# A minibinder for a Tudor-knot domain-containing protein

The starting design is an 86-residue minibinder that sits around the last strand of its target, a Tudor-knot domain-containing protein from Strongyloidea (the sequence may represent a single domain).

Target sequence: MGAKKDMKKYEVNEKVLCKHGQYYYEAKIIEIAEEDGETVYIVHYQGWHKRYDERITASETAEMFLPFTEENVARCKVGLVTFVIM

Starting design: GPGPIEITIKADDLPFDEFKKIHKKLVNNIEKVEIVGYEEVGLNILISMAEAYLEELEEAEDKDEIYIKRTKKFIEKLKKAKKKLQ

The predicted pose of the binder on its target:
Amino acid sequence: MGAKKDMKKYEVNEKVLCKHGQYYYEAKIIEIAEEDGETVYIVHYQGWHKRYDERITASETAEMFLPFTEENVARCKVGLVTFVIM
Amino acid sequence: GPGPIEITIKADDLPFDEFKKIHKKLVNNIEKVEIVGYEEVGLNILISMAEAYLEELEEAEDKDEIYIKRTKKFIEKLKKAKKKLQ
Repeated sequence: MGAKKDMKKYEVNEKVLCKHGQYYYEAKIIEIAEEDGETVYIVHYQGWHKRYDERITASETAEMFLPFTEENVARCKVGLVTFVIM
Repeated sequence: GPGPIEITIKADDLPFDEFKKIHKKLVNNIEKVEIVGYEEVGLNILISMAEAYLEELEEAEDKDEIYIKRTKKFIEKLKKAKKKLQ
């Protein structure tokens, strides 16, 4: 009842580091929806096409989001470049 | 055929021999390649490696003119992505 109410709530336009595959990328929350009584965040990865926007449920955020801080950005910045071959 | 192939490179510890393998796969499909996520330091590293490889390819006795052209196009894509960060 109360334990999951301790999860951090995020706002539209809030920056996060969001997990995609094995790595965290700079992302922004662009929409907040509700499905089956659970909050769902729509995230956009900075510099990616909008077709790669992802749905992250509130319960997933503990694993999928890191706070967008200078320390976390620096630790996650390892020269990542992602290519897609269509 | 199969859906899109996603390749993420951690450029800050990428050996040159491994770069050459990834480069071949990307440039053989260069018209289908999109850069979908990138960090500036990663783009800088890959541009430097690609330019070094281009020099090697242009100095070869039995030049592959198509491969050289595709490599130049790859470098152009990386530089365009870097300009978008500015």

All structures here, and all judgments of whether a change strengthens, weakens or preserves binding, are computed rather than measured.

The binder's two strands flank the target segment from Gly79 to Met86, pairing with it through backbone hydrogen bonds. The target's Val81, Phe83 and Ile85 face hydrophobic side chains of the binder, with Phe83 surrounded by Ile9, Leu26, Val33, Ile35, Leu46, Phe74 and Leu78. Polar contacts include a salt bridge from the binder's Glu34 to the target's Arg51. Each step modifies the best design so far and is compared with it.

1. The K25R/N29L variant is predicted to keep its affinity. In the binder's first helix, Leu29 rests against target Ile85 as asparagine did, while Arg25 gives up the lysine's glancing contact with that residue. The interface hardly differs, and the starting design stays.

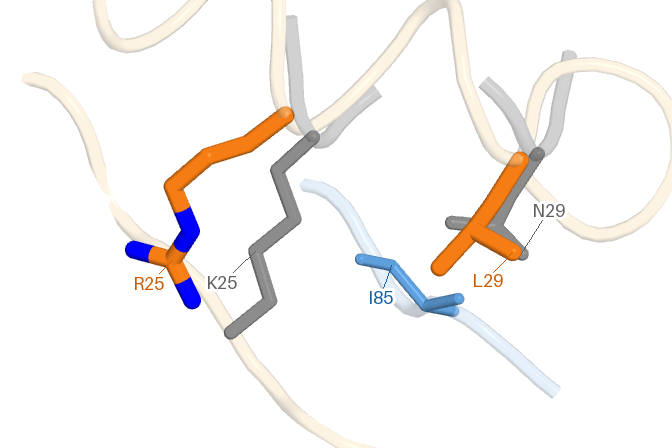
N29L and K25R near target Ile85, with old side chains in gray, new ones in orange and the target in blue. The close-ups each come from a single predicted structure, whose polar contacts are dashed; the description keeps to bonds found in a majority of the models.

2. If E6D/D12R were made, binding would probably be unaffected. On the first strand, the shorter Asp6 loses the glutamate's hydrogen bond to target His20 and most of its packing. In the following loop, Arg12 adds a backbone hydrogen bond with target Val78. Loss and gain may offset each other, and the pair is not adopted.

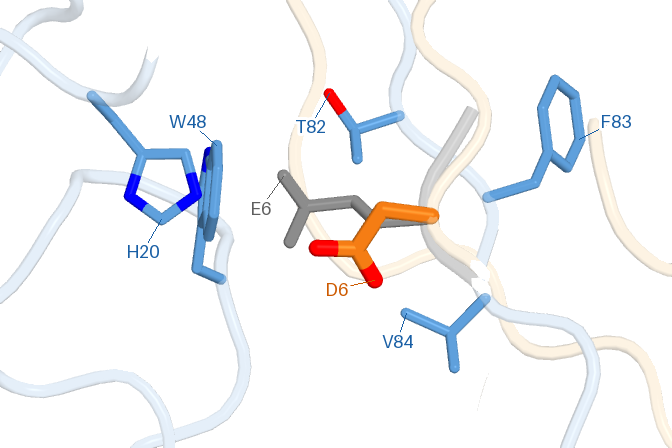
E6D beside target His20, Thr82 and Val84.

3. Swap in I35M/E39Y and the binder is expected to bind much like the best design so far. On the second strand, Met35 meets target Phe83 as isoleucine did. Tyr39 keeps the backbone pairing with target Leu80, but trades the glutamate's other hydrogen bonds for one to the backbone of target Tyr24, and lies against Tyr25, Cys76 and Lys77. The exchange seems even, so the starting design remains.

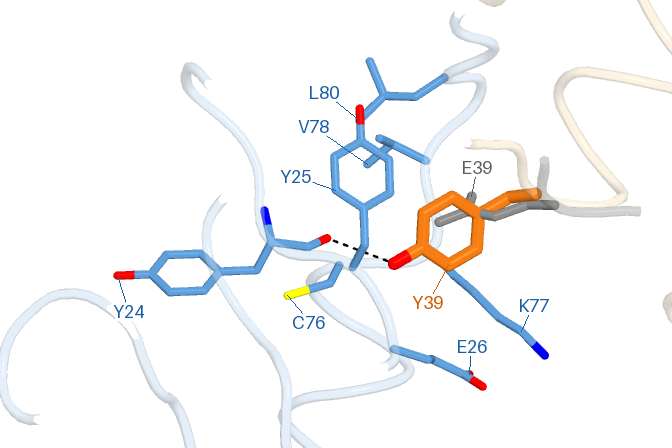
E39Y among target Tyr24, Tyr25, Cys76, Lys77 and Leu80.

4. In this model, E34R/V41E appears to leave the binder no better or worse at binding. Arg34, on the second strand, loses the salt bridge to target Arg51 but retains backbone pairing with Val84. Glu41, in the second helix, finds no lasting partner where valine grazed target Gly79. The salt bridge thus looks dispensable; neither change is kept.

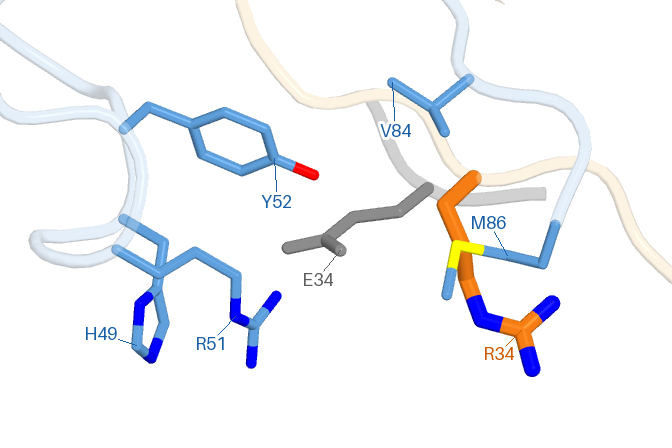
E34R near target Arg51, Tyr52 and Val84.

5. The T8L/G42Q variant loses predicted affinity and is set aside. Thr8, on the first strand, hydrogen-bonds to target Tyr25 and Thr82, which a leucine side chain cannot do. Gly42, in the second helix, lies near target Gly79 and Val81, where glutamine may not fit. Both explanations are tentative, because the variant cannot be placed reliably on the target.

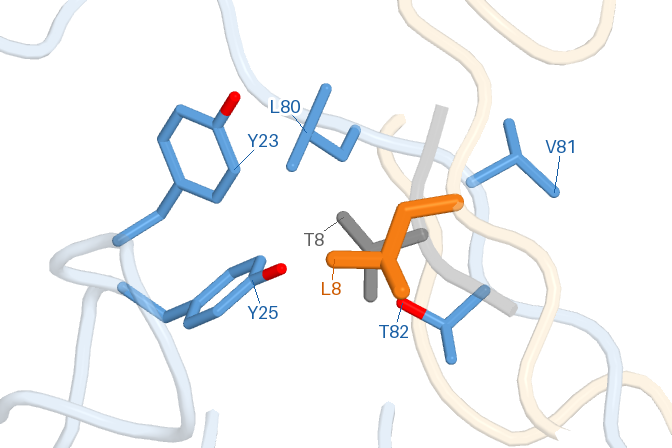
T8L beside target Tyr23, Tyr25 and Thr82.

6. If V41P/A60S were made, binding would be expected to improve. Where Val41 only brushed target Gly79, Pro41 packs against Tyr23 and Val78, and proline generally suits the first turn of a helix. Binder loop position 60 has no stable target contact before or after, making proline the likelier contributor, though it is not tested alone. Both changes are carried forward.

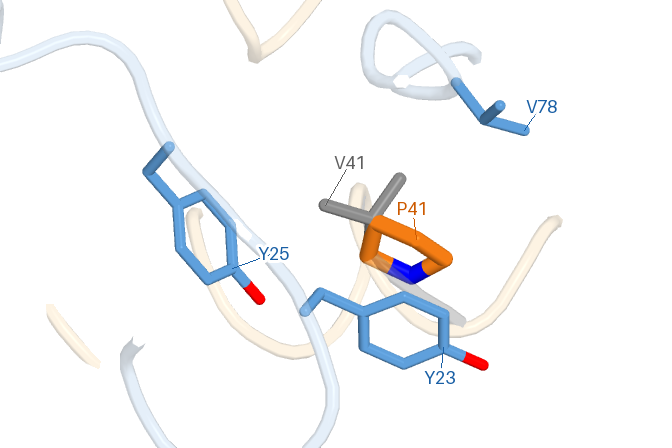
V41P with target Tyr23, Tyr25 and Val78, the old binder overlaid on the new pose.

7. Swap in I9L/E55Q and the predicted result is a weaker binder. On the first strand, Leu9 preserves the backbone bond to target Val81 and the contact with Phe83. In the second helix, neutral Gln55 loses the salt bridge that Glu55 now makes with target Arg51. That loss, or leucine's different shape, may be responsible, and both changes are dropped.

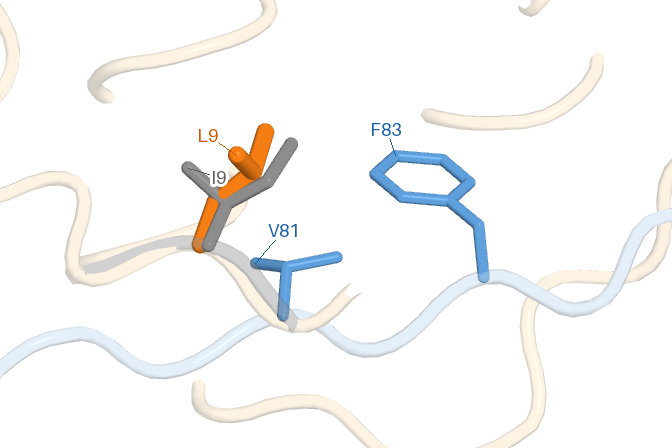
I9L with target Val81 and Phe83, the old binder overlaid on the new pose.

8. In this model, V36Q/P41V appears to leave the binder worse at binding. Gln36, on the second strand, keeps its backbone bond to target Thr82 but stops packing against it, reaching Trp48, His49 and Tyr52 instead. Restoring Val41 removes the proline's contacts with target Tyr23 and Val78. This fits a useful role for Pro41, although Gln36 may share the cost. Neither change is kept.

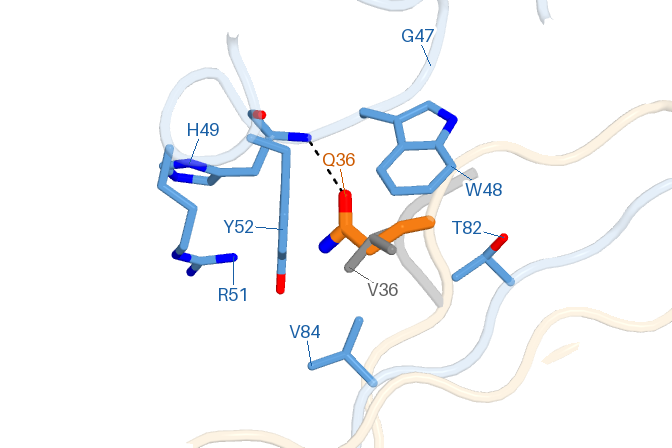
V36Q among target Trp48, His49, Tyr52 and Thr82, the old binder overlaid on the new pose.

9. The E6Y/E34K/G42Y/A52M variant suffers a large loss of predicted affinity and is discarded. Beforehand, binder Glu6 lies against target Thr82 and Val84, Glu34 pairs with target Val84, and Ala52 in the second helix touches target His49. A tyrosine replacing Gly42 could crowd the target around Gly79, but with no dependable model of the complex, the cause remains open.

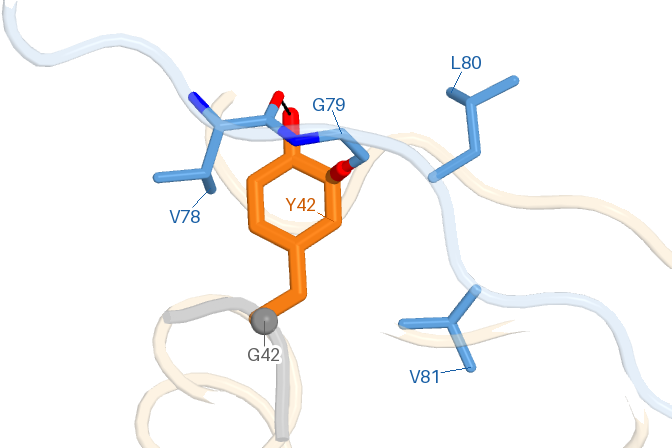
G42Y beside target Val78, Gly79, Leu80 and Val81.

10. If E6Q/L14G/K32Y/E34L were made, predicted binding would be severely compromised. Binder Glu6, Lys32 and Glu34 normally line the target's last residues, with Lys32 holding Met86 through both backbone and packing. Binder Leu14 only skims target Gly47, but glycine might loosen its loop. The variant's placement is too uncertain to separate these effects, and it is not retained.

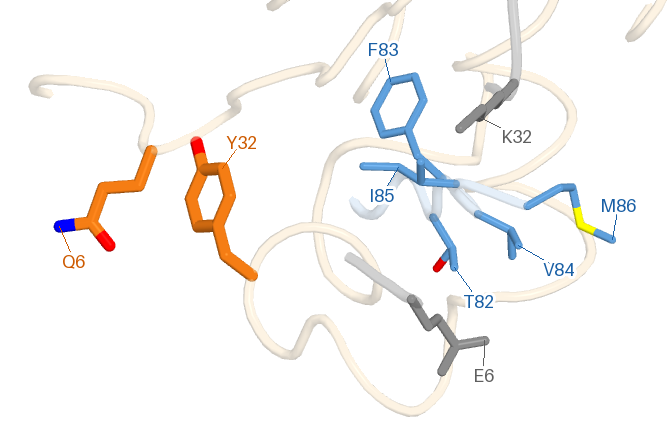
E6Q and K32Y along target Thr82 to Met86, the variant overlaid on the earlier design's pose.

11. Swap in A11D/A52Y and the binder is computed to end up weaker. Asp11, in the loop after the first strand, loses the alanine's backbone hydrogen bond to target Gly79, and nearby Thr8 and Ile9 also lose target contacts. Tyr52 still meets target His49. Fraying of the strand pairing is a plausible cause, and both alanines stay.

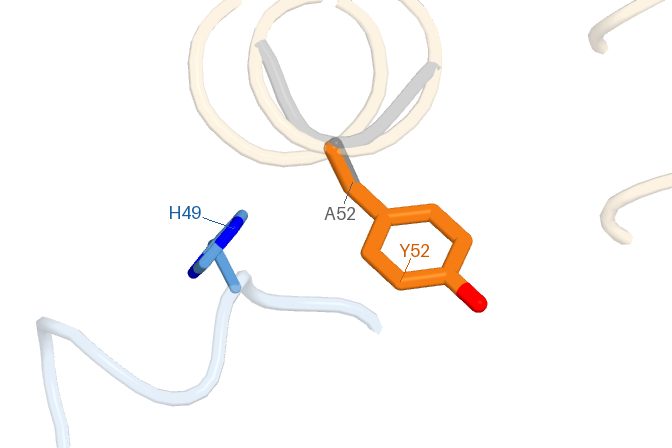
A52Y beside target His49, the old binder overlaid on the new pose.

12. In this model, L26V/A52Q appears to weaken binding. Leu26 reaches from the first helix to target Phe83 and Ile85, whereas the shorter valine holds neither. Gln52 only grazes target His49, against which alanine packed. Either loss of packing could matter, and the pair is rejected.

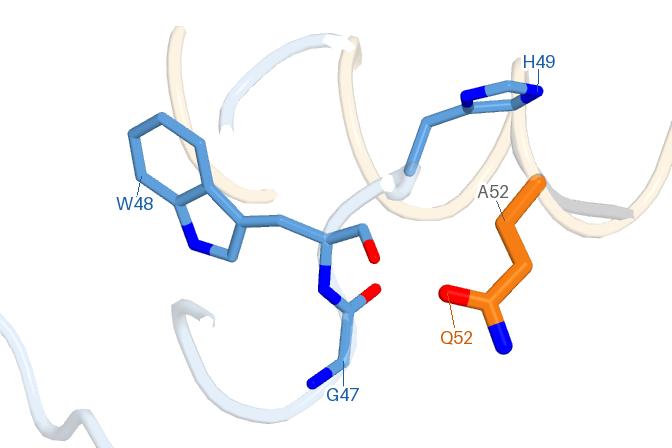
A52Q near target Gly47, Trp48 and His49, the old binder overlaid on the new pose.

13. The I5A/E6F/D12L/E40R variant is predicted to lose affinity. Ala5 keeps the backbone bond to target Ile85, Phe6 exchanges target Thr82 for His20 and Tyr52, and Leu12 engages target Val78 more closely than aspartate did. Position 40, in the second helix, remains out of steady contact. These contacts do not explain the decline, and the changes are left behind.

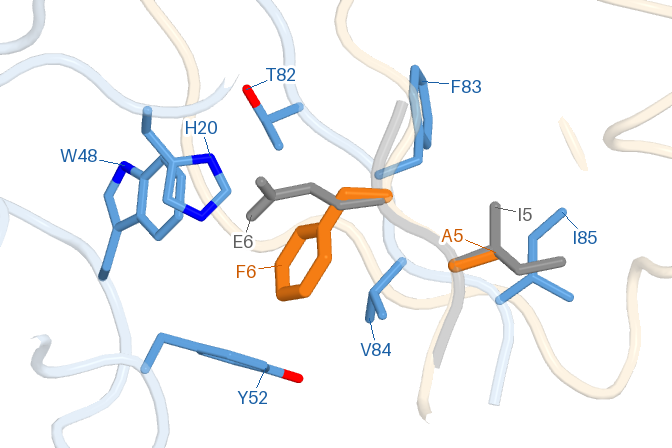
E6F and I5A with target His20, Tyr52, Val84 and Ile85, the old binder overlaid on the new pose.

14. If G37A/S48D were made, binding would be expected to suffer. On the second strand, Ala37 touches target Val81 but loses the glycine's backbone hydrogen bond with Thr82, and binder Val36 loses its packing too. In the second helix, Asp48 turns a faint contact with target Tyr52 into a backbone hydrogen bond. Disturbed pairing or a charge beside aromatic rings may be the cost; neither change is kept.

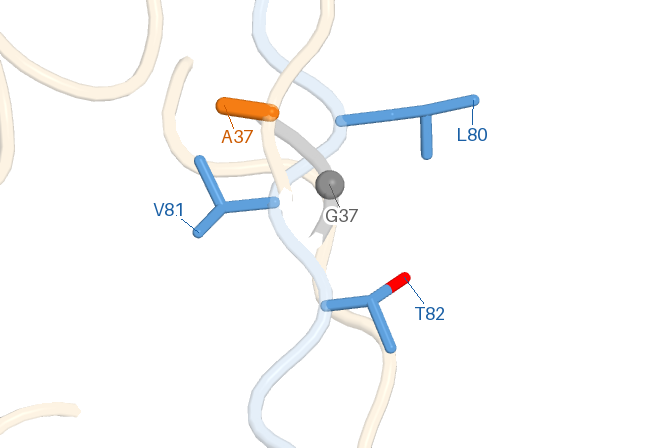
G37A beside target Leu80, Val81 and Thr82.

15. Swap in P4A/I5F/D12R/G37S and the predicted result is a far stronger binder. Ala4 keeps the contact with target Met86, and Phe5 adds packing on Ile85 to its backbone bond. Unlike the loosely engaged aspartate, Arg12 hydrogen-bonds to the backbone of target Val73, Cys76 and Val78 and lies against them. Ser37 preserves the bond to target Thr82 that Ala37 lost. Arg12 looks important, but it came with no net gain in step 2, so its value may depend on context. All four changes are carried forward and share the credit.

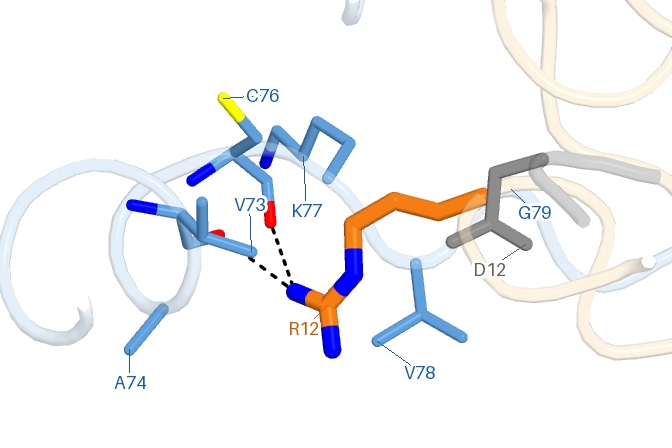
D12R with target Val73, Cys76 and Val78.

16. In this model, E31D/S48F appears to leave the binder better at binding. Ser48 by now sits against target Trp48 and Tyr52. Phe48 keeps those contacts and the backbone pairing with target His49, gives up the serine's additional bond there, and reaches His20. Position 31, in the first helix, has no lasting target contact either way, so a ring joining this aromatic cluster is the likelier explanation. Both changes are kept.

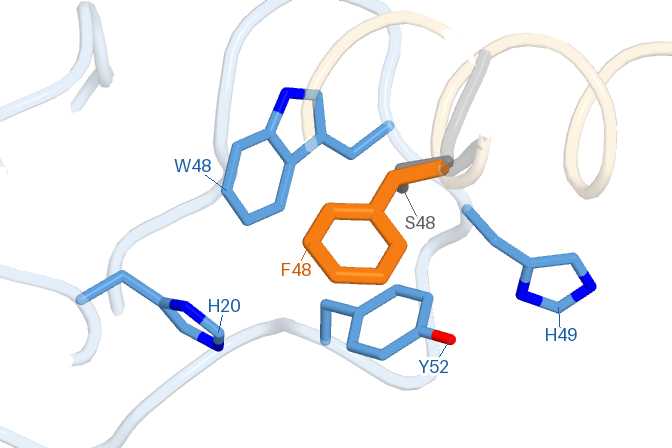
S48F among target His20, Trp48, His49 and Tyr52.

17. The L43I/N44K/F48W/E55R variant loses a great deal of predicted affinity. All four changes lie in the second helix. Ile43 still meets target Val81, but Lys44 loses the asparagine's hydrogen bond to target Tyr25, the new tryptophan leaves the aromatic cluster, and Arg55 loses the glutamate's hold on target His49. Binder Arg12 also lets go of target Val73 and Cys76 as hydrogen-bond partners. Added bulk and positive charge may dislodge the helix, and none of the changes is retained.

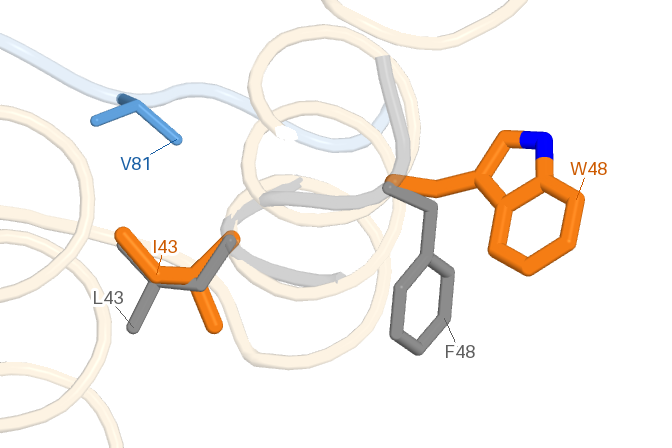
F48W and L43I with target Val81, the old binder overlaid on the new pose.

The best design overall comes from step 16 and carries P4A/I5F/D12R/E31D/G37S/V41P/S48F/A60S. It is predicted to bind far better than the start, and its interface is modelled with confidence.

Final design: GPGAFEITIKARDLPFDEFKKIHKKLVNNIDKVEIVSYEEPGLNILIFMAEAYLEELEESEDKDEIYIKRTKKFIEKLKKAKKKLQ

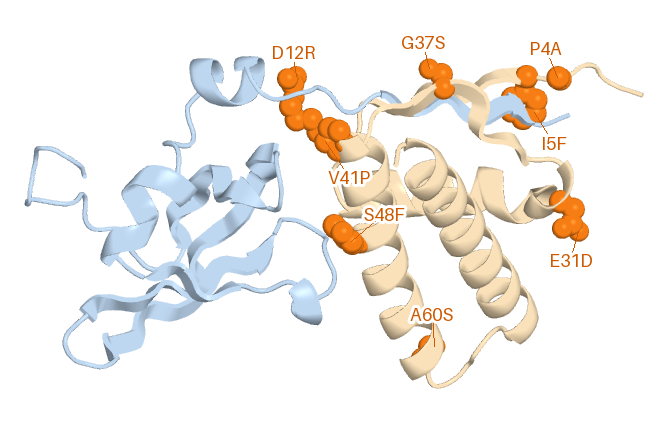
The final complex, with the target in pale blue, the binder in pale orange and side chains that differ from the start as orange spheres.

The predictions favor a binder that pairs with both edges of the target's last strand and encloses its Val81, Phe83 and Ile85 in hydrophobic side chains, including binder Phe5, Ile9, Leu26 and Leu46. Along the paired strands, they favor a hydroxyl at binder position 8, alanine at 11, and serine or glycine at 37, each of which maintains hydrogen bonding to the target.

Beyond the strands, they favor binder Arg12 against the target backbone from Val73 to Val78, and a second helix resting on the target's aromatic surface. That helix offers Pro41 to target Tyr23, polar Asn44 to target Tyr25, aromatic Phe48 to target His20, Trp48 and Tyr52, and small Ala52 and acidic Glu55 to target His49.

They disfavor variants that break the backbone pairing, shorten binder Leu26, enlarge Gly42 or Ala52, or combine extra bulk with positive charge on the second helix's contact face. Because every change is tried alongside others, these preferences at single positions remain inferences.